Client: The target is a class IV adenylate cyclase from the TACK group: MIEVELKYRVYNYRGILNRLKDIGAEYVGKEYEVDYYLQHPCRDFKLSDEALRIRVSDSGYFITYKGPRISDRAKTRYEIESKVNDYNLFLELFNRLGFEIYAVIRKTRRIYRYGEIKISLDYVEGLGDFIEVELHARDESHAREVEDTLREFITRLDIDPDKKILKSYLELYLEKHHLR

The starting minibinder is: MISKKEKIKNALFTKKLEFRDDLTEEEFSEYNRIPDEKLAKAVESAEEVAAMTLEEFKELNEKFL

Backbone model:
């Protein structure tokens, strides 16, 4: 199973909420997430295209490692993730090992479903509003059809499907702070 | 260890989600332009923020517009 995901910036939050209602998308719930990104003491994760994250969320606490991108066309990475009971202990553990927090990304997420399409309407601190749409594909051949399905769905929300964003929230965050 | 100040910032951000639909687009935009540092200095604890009503939250933000 391959997960196909498209991300877009949202300029009219209320408009998107109304469109989701009008097409009959089902509200699933909302989530608050704080992601603490940790820099390795001897390896520049920005240069190596790696990430280590501690996520504090309504659904629990998670530690995630993300490896370098495998492909230029897709957001595909090797990932190791585990749920933990006490994120403060792991923050202290990594700090004692020489890791330091170098980015804190806070977001709120409203989750909808339309059939099998998962829709995430995000507000990301300092970056603004975004929408992500996700759908599973059986294989690489099917993934192209699924992408077309998602692009058509995006048009129904009055969003230009050609304006997709390939960068992660972390990358957008770092670009904003680096340029300033 | 997450600091007291960081816990306050997280709580303030969570309130934005809680009250997002009760705010006008103009209010939400205006409040997002206020530096978190200013808001965090005006409250004593994350528990105080968690207990805020919509009116109290608006009153807090309005002080800095």
């Amino acid at each position: 199973m391959i997960e196909v995901e498209l991300k877009y910036r949202v300029y009219n939050y209320r408009g998107i909420l109304n469109r989701l209602k009008d097409i009959g998308a089902e509200y699933v719930g909302k989530e608050y997430e704080v992601d603490y990104y940790l820099q390795h003491p001897c390896r520049d994760f920005k240069l190596s295209d790696e990430a280590l994250r501690i996520r504090v969320s309504d659904s629990g606490y998670f530690i995630t490692y993300k490896g370098p991108r495998i492909s230029d066309r897709a957001k595909t990475r090797y990932e190791i993730e585990s749920k933990v009971n006490d994120y403060n202990l792991f923050l202290e553990l990594f700090n004692r090992l020489g890791f330091e927090i170098y980015a804190v990304i806070r977001k709120t997420r409203r989750i909808y479903r339309y059939g099998e399409i998962k829709i995430s309407l995000d507000y990301v601190e300092g970056l603004g509003d975004f929408i992500e749409v996700e759908l599973h594909a059986r294989d690489e051949s099917h993934a192209r059809e699924v992408e077309d399905t998602l692009r058509e769905f995006i048009t129904r929300l009055d969003i230009d499907p050609d304006k997709k964003i390939l960068k992660s929230y972390l990358e957008l965050y770092l670009e904003k702070h680096h340029l300033r | 260890m997450i600091s007291k100040k960081e816990k306050i910032k997280n709580a303030l951000f969570t309130k934005k989600l809680e009250f997002r639909d009760d705010l006008t687009e103009e209010e939400f935009s205006e409040y997002n332009r206020i530096p978190d540092e200013k808001l965090a200095k005006a409250v004593e604890s994350a528990e105080e923020v968690a207990a805020m009503t919509l009116e109290e939250f608006k009153e807090l933000n309005e002080k800095f517009l």

How does it sit?

Consultant: Its first helix lies across the target's strands, with binder Phe13 among target Tyr32, Arg106 and Tyr123. Further along, acidic binder residues pair with target Arg14, and the second helix reaches target Tyr123. All structures and binding effects here are predictions from computer models, not measurements.

Client: What does E6D/F13R do?

Consultant: It is predicted to weaken binding sharply, leaving no reliable pose. In the parent sequence, Glu6 forms a salt bridge with target Arg106. Aspartate shortens that reach, while Arg13 would replace a well-packed ring with positive charge beside the same arginine. Either could be responsible.

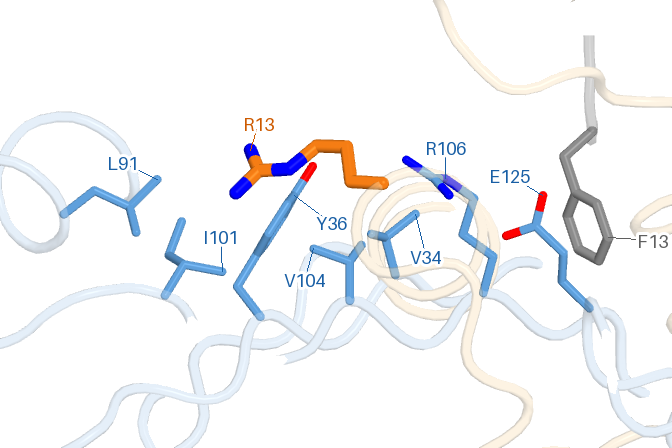
F13R overlaid on the parent's pose near target Arg106 and Glu125, with the old side chain gray, the new orange and target residues blue. Dashes in these pictures mark polar contacts in a single prediction; the description keeps to bonds found in a majority of the models.

Client: And E18W/R20F?

Consultant: This mutant is predicted to bind far worse, with no dependable placement. Glu18 only grazes target Lys30, but Arg20 rests on target Tyr13 and pairs with Asp129. Phenylalanine cannot make that salt bridge, though the bulky tryptophan may also interfere.

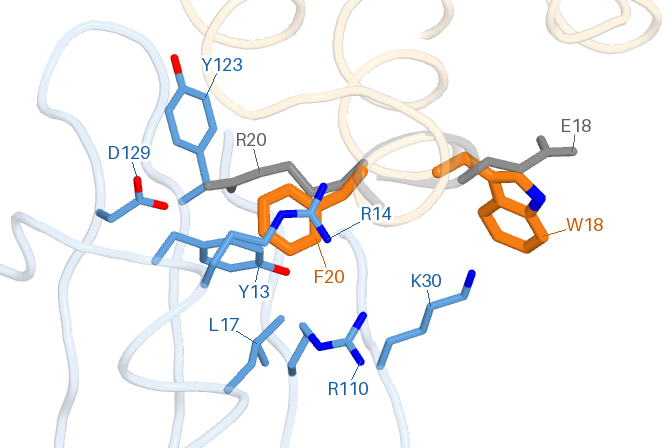
E18W/R20F overlaid on the parent's pose, with target Tyr13, Lys30 and Asp129.

Client: What about F13H alone?

Consultant: Predicted binding is much weaker, and the pose becomes uncertain. Histidine is smaller and more polar, so in this sequence it may not replace phenylalanine's packing against target Tyr32, Arg106 and Tyr123.

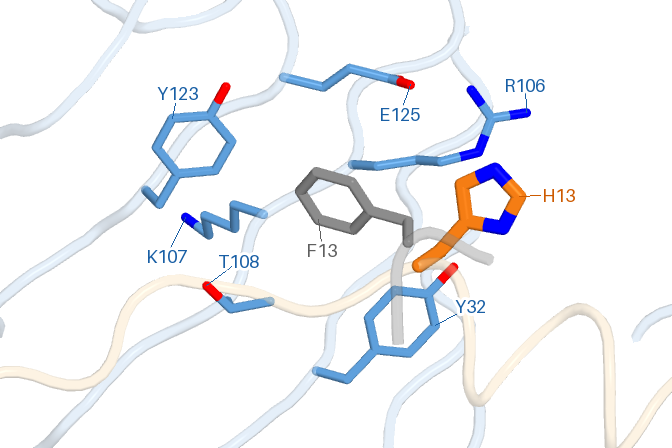
F13H overlaid on the parent's pose, among target Tyr32, Arg106 and Tyr123.

Client: How does D36L/M52L fare?

Consultant: It is predicted to strengthen binding greatly and becomes the parent sequence. Asp36 sits near target Glu125, like charge against like. Leu36 instead packs against Glu125 and Arg106, and binder Lys16 gains a salt bridge to Glu125. Position 52 makes no lasting target contact either way, so relieved repulsion is the likelier explanation, although neither mutation appears alone.

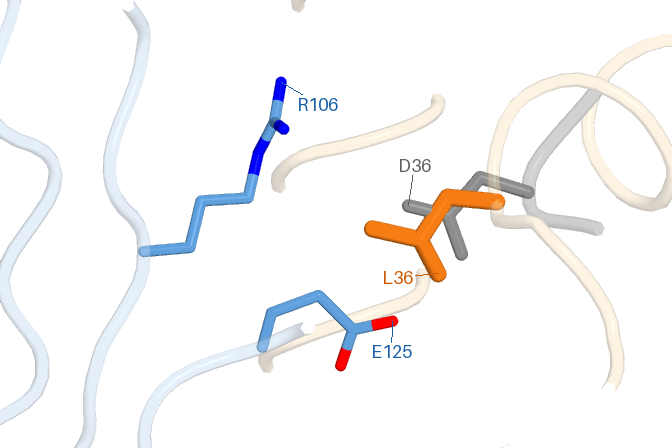
D36L beside target Arg106 and Glu125.

Client: What happens with L17M?

Consultant: The mutant is predicted to bind better, so it is carried forward. Both residues pack against target Tyr32, Thr108 and Tyr123 and make a backbone hydrogen bond to Lys30. Binder Asp21 gains a hydrogen bond to target Tyr13. Flexible methionine may fit more comfortably, but its unchanged contacts do not explain the gain.

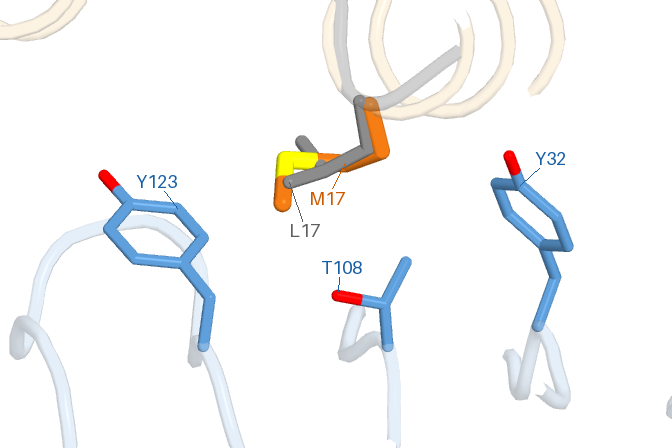
L17M among target Tyr32, Thr108 and Tyr123.

Client: And M17L/D21V?

Consultant: Together they are predicted to weaken binding greatly. The restored leucine lacks methionine's contact with target Tyr123, and Val21 gives up aspartate's hydrogen bond to target Tyr13 and salt bridge to Arg110. The drop exceeds what methionine gained, suggesting that losing the acid matters too.

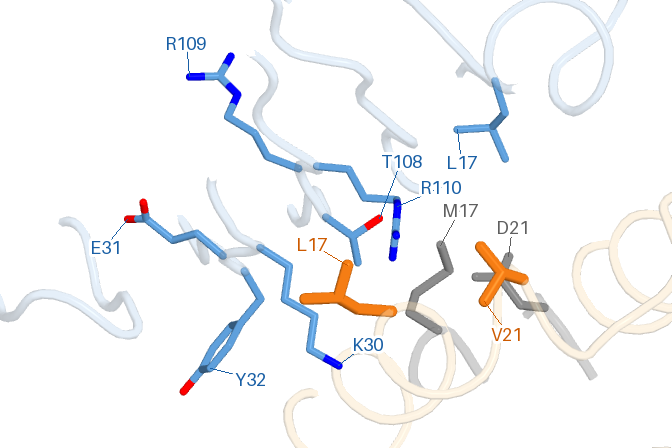
M17L/D21V near target Tyr32, Thr108 and Arg110.

Client: What does E25L do?

Consultant: It is predicted to bind far worse, without a trustworthy pose. Glu25, on the second helix, both packs against target Arg14 and pairs with its charge. Leucine could offer only packing, which suggests the salt bridge is important.

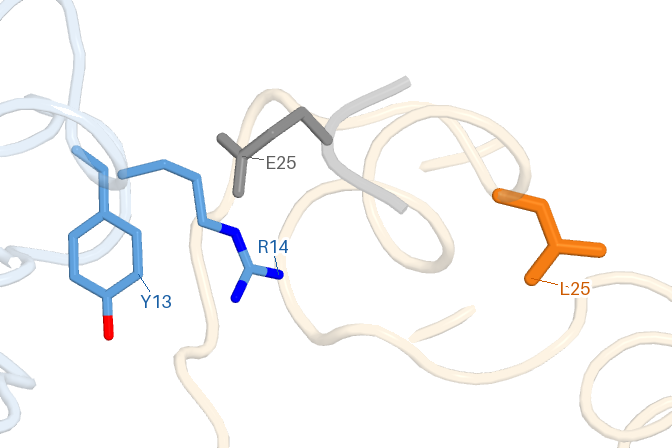
E25L overlaid on the parent's pose, beside target Tyr13 and Arg14.

Client: How about N10I/F28V?

Consultant: Binding is predicted to weaken severely, and no convincing pose emerges. Asn10 hydrogen-bonds to target Tyr36 and Arg106, which an isoleucine side chain cannot do. Phe28 leans on target Tyr123, which valine may be too short to reach. Their effects cannot be separated.

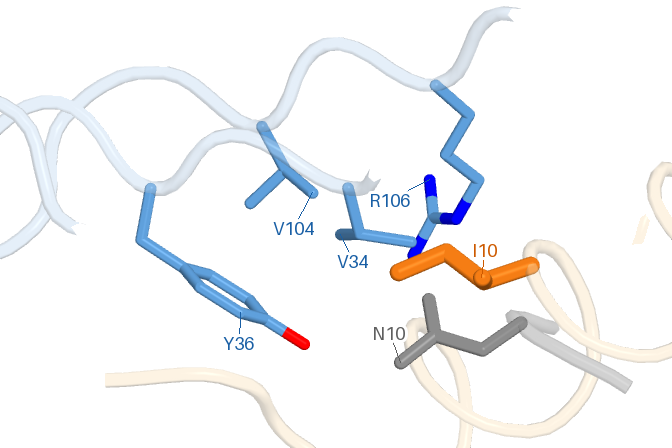
N10I overlaid on the parent's pose, near target Val34, Tyr36 and Arg106.

Client: And I2V?

Consultant: Predicted binding is essentially unchanged, and the parent sequence stays. In the binder's opening loop, valine keeps isoleucine's contact with target Tyr36 but loses Leu91, so that extra reach seems dispensable.

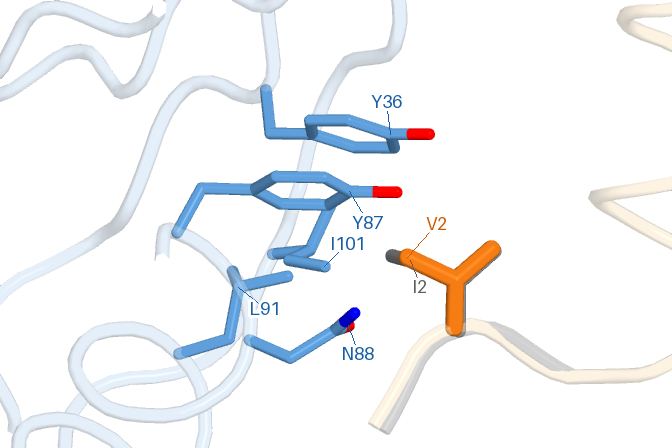
I2V near target Tyr36 and Leu91.

Client: What about E6T?

Consultant: It is predicted to bind about as well, and is not adopted. Threonine loses the salt bridge to target Arg106 and only brushes it and Tyr36. Binder Lys9 also no longer sits close to that arginine's like charge, which may offset the loss.

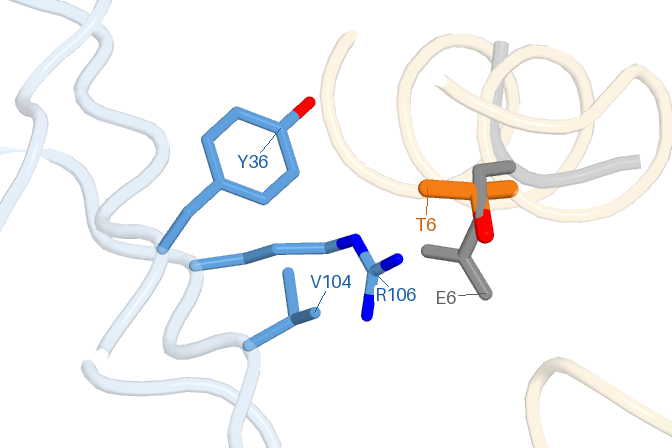
E6T near target Tyr36 and Arg106.

Client: What comes of M17N?

Consultant: The mutation is predicted to weaken binding. Asparagine gains a hydrogen bond to target Thr108 but loses the packing on Tyr123 and the backbone bond to Lys30. A longer, nonpolar side chain appears to suit this spot better.

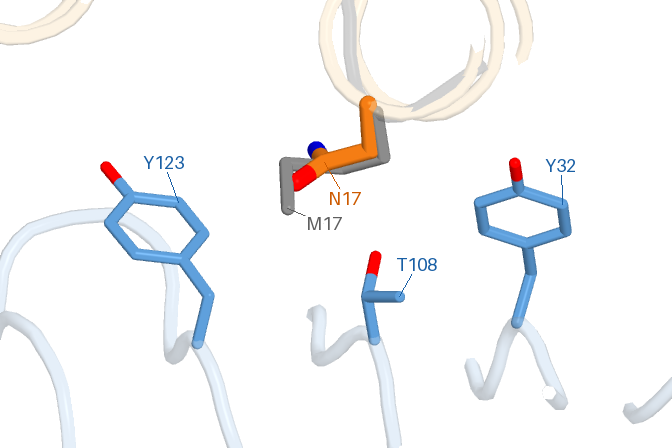
M17N among target Tyr32, Thr108 and Tyr123.

Client: And M17S/N32I?

Consultant: This pair is predicted to bind much worse. Ser17 hydrogen-bonds to target Thr108 but reaches neither Tyr32 nor Tyr123. Ile32, on the second helix, still touches Tyr123 but loses asparagine's hydrogen bond to it. Binder Lys16 also loses its salt bridge to target Glu125. Both mutations may contribute.

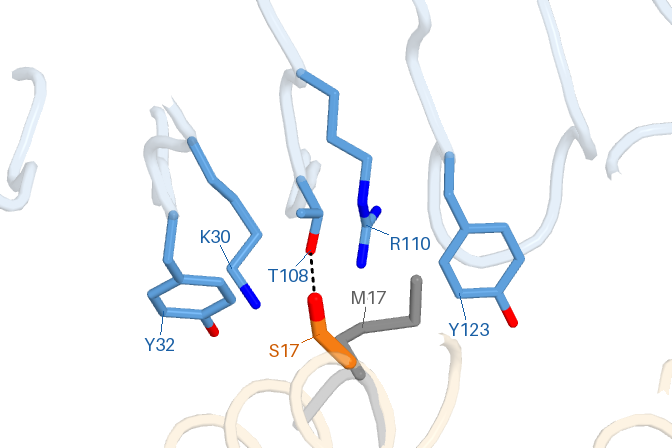
M17S near target Tyr32, Thr108 and Tyr123.

Client: What does F13H/N32S do?

Consultant: It is predicted to strengthen binding and becomes the parent sequence. His13 retains much of phenylalanine's packing and adds hydrogen bonds to target Thr108 and Glu125. Ser32 keeps the hydrogen bond to target Tyr123, which binder Lys16 now also engages. Since F13H alone fares badly in the starting design, histidine's value probably depends on Ser32, the mutations already adopted, or both.

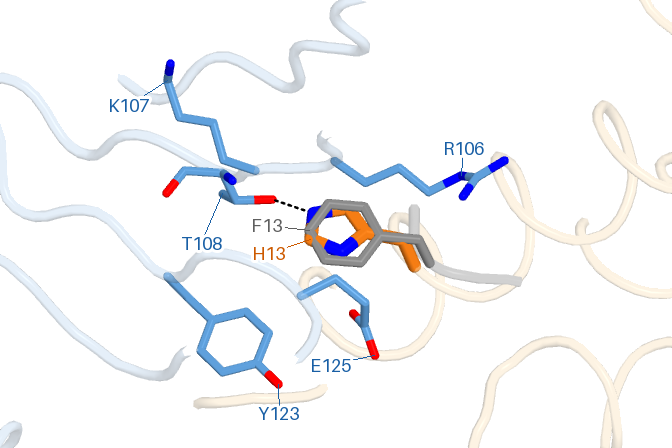
F13H among target Arg106, Thr108, Tyr123 and Glu125.

Client: How does E6T/F28Y compare?

Consultant: It is predicted to bind worse. Thr6 again forfeits the salt bridge to target Arg106. Tyr28 still packs on target Tyr123, but binder Ser32 loses its hydrogen bond there. E6T alone is neutral in the previous parent sequence, which casts suspicion on the added hydroxyl at 28 without proving it.

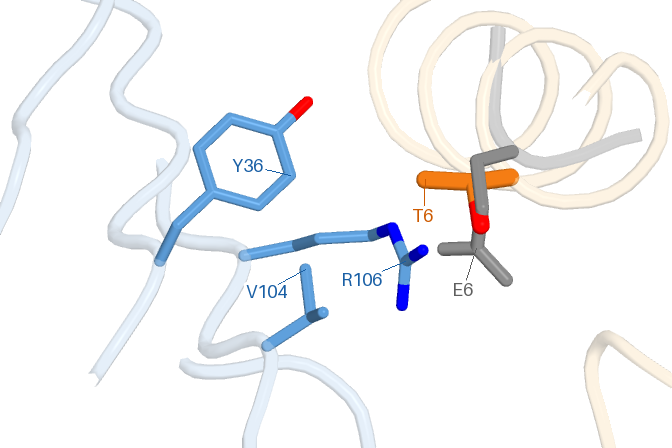
E6T near target Tyr36, Val104 and Arg106.

Client: And M17H/R20Y?

Consultant: These mutations are predicted to weaken binding drastically, with no credible pose. Histidine puts a rigid, polar ring where methionine packs on target Thr108 and Tyr123, and tyrosine cannot replace Arg20's salt bridge to target Asp129. Either could account for it.

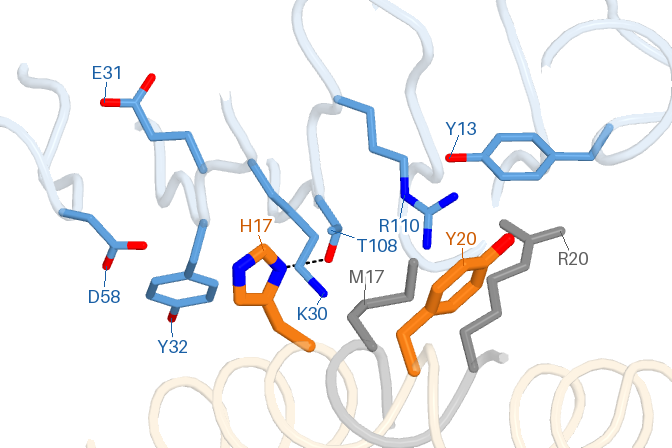
M17H/R20Y overlaid on the parent's pose, near target Tyr13, Tyr32 and Thr108.

Client: Which design comes out best overall?

Consultant: The one carrying F13H/L17M/N32S/D36L/M52L, predicted to bind far better than the start, with a confidently modelled interface: MISKKEKIKNALHTKKMEFRDDLTEEEFSEYSRIPLEKLAKAVESAEEVAALTLEEFKELNEKFL

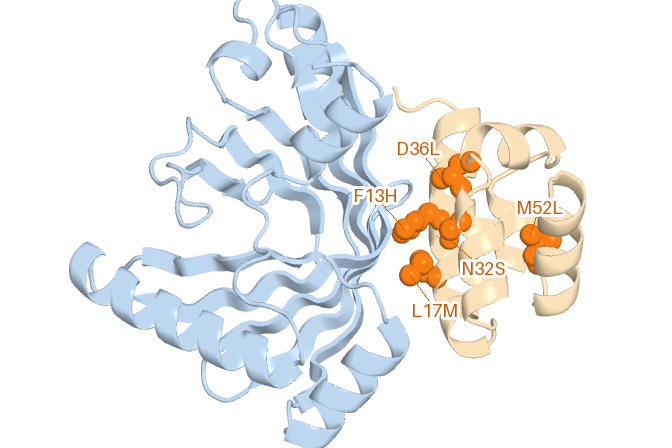
The final complex, with the target pale blue, the binder pale orange and side chains that differ from the start as orange spheres.

Client: So what does this target want from a binder?

Consultant: At the center, the predictions favor a ring at binder position 13, with histidine suitable only in the right surroundings, and methionine at 17 against target Thr108 and Tyr123. They favor Phe28 and a small hydrogen-bonding residue at 32 beside Tyr123, and leucine rather than an acid at 36 near target Glu125.

Around that center, they favor keeping binder Glu25 and Asp21 facing target Arg14, Arg20 facing Asp129, and Asn10 bonding to Tyr36 and Arg106, although of these only Glu25 is changed alone. Binder positions 2 and 6 look more tolerant. The predictions argue against short polar residues at 17 and against trading the charges at 20, 21 and 25 for hydrophobic side chains.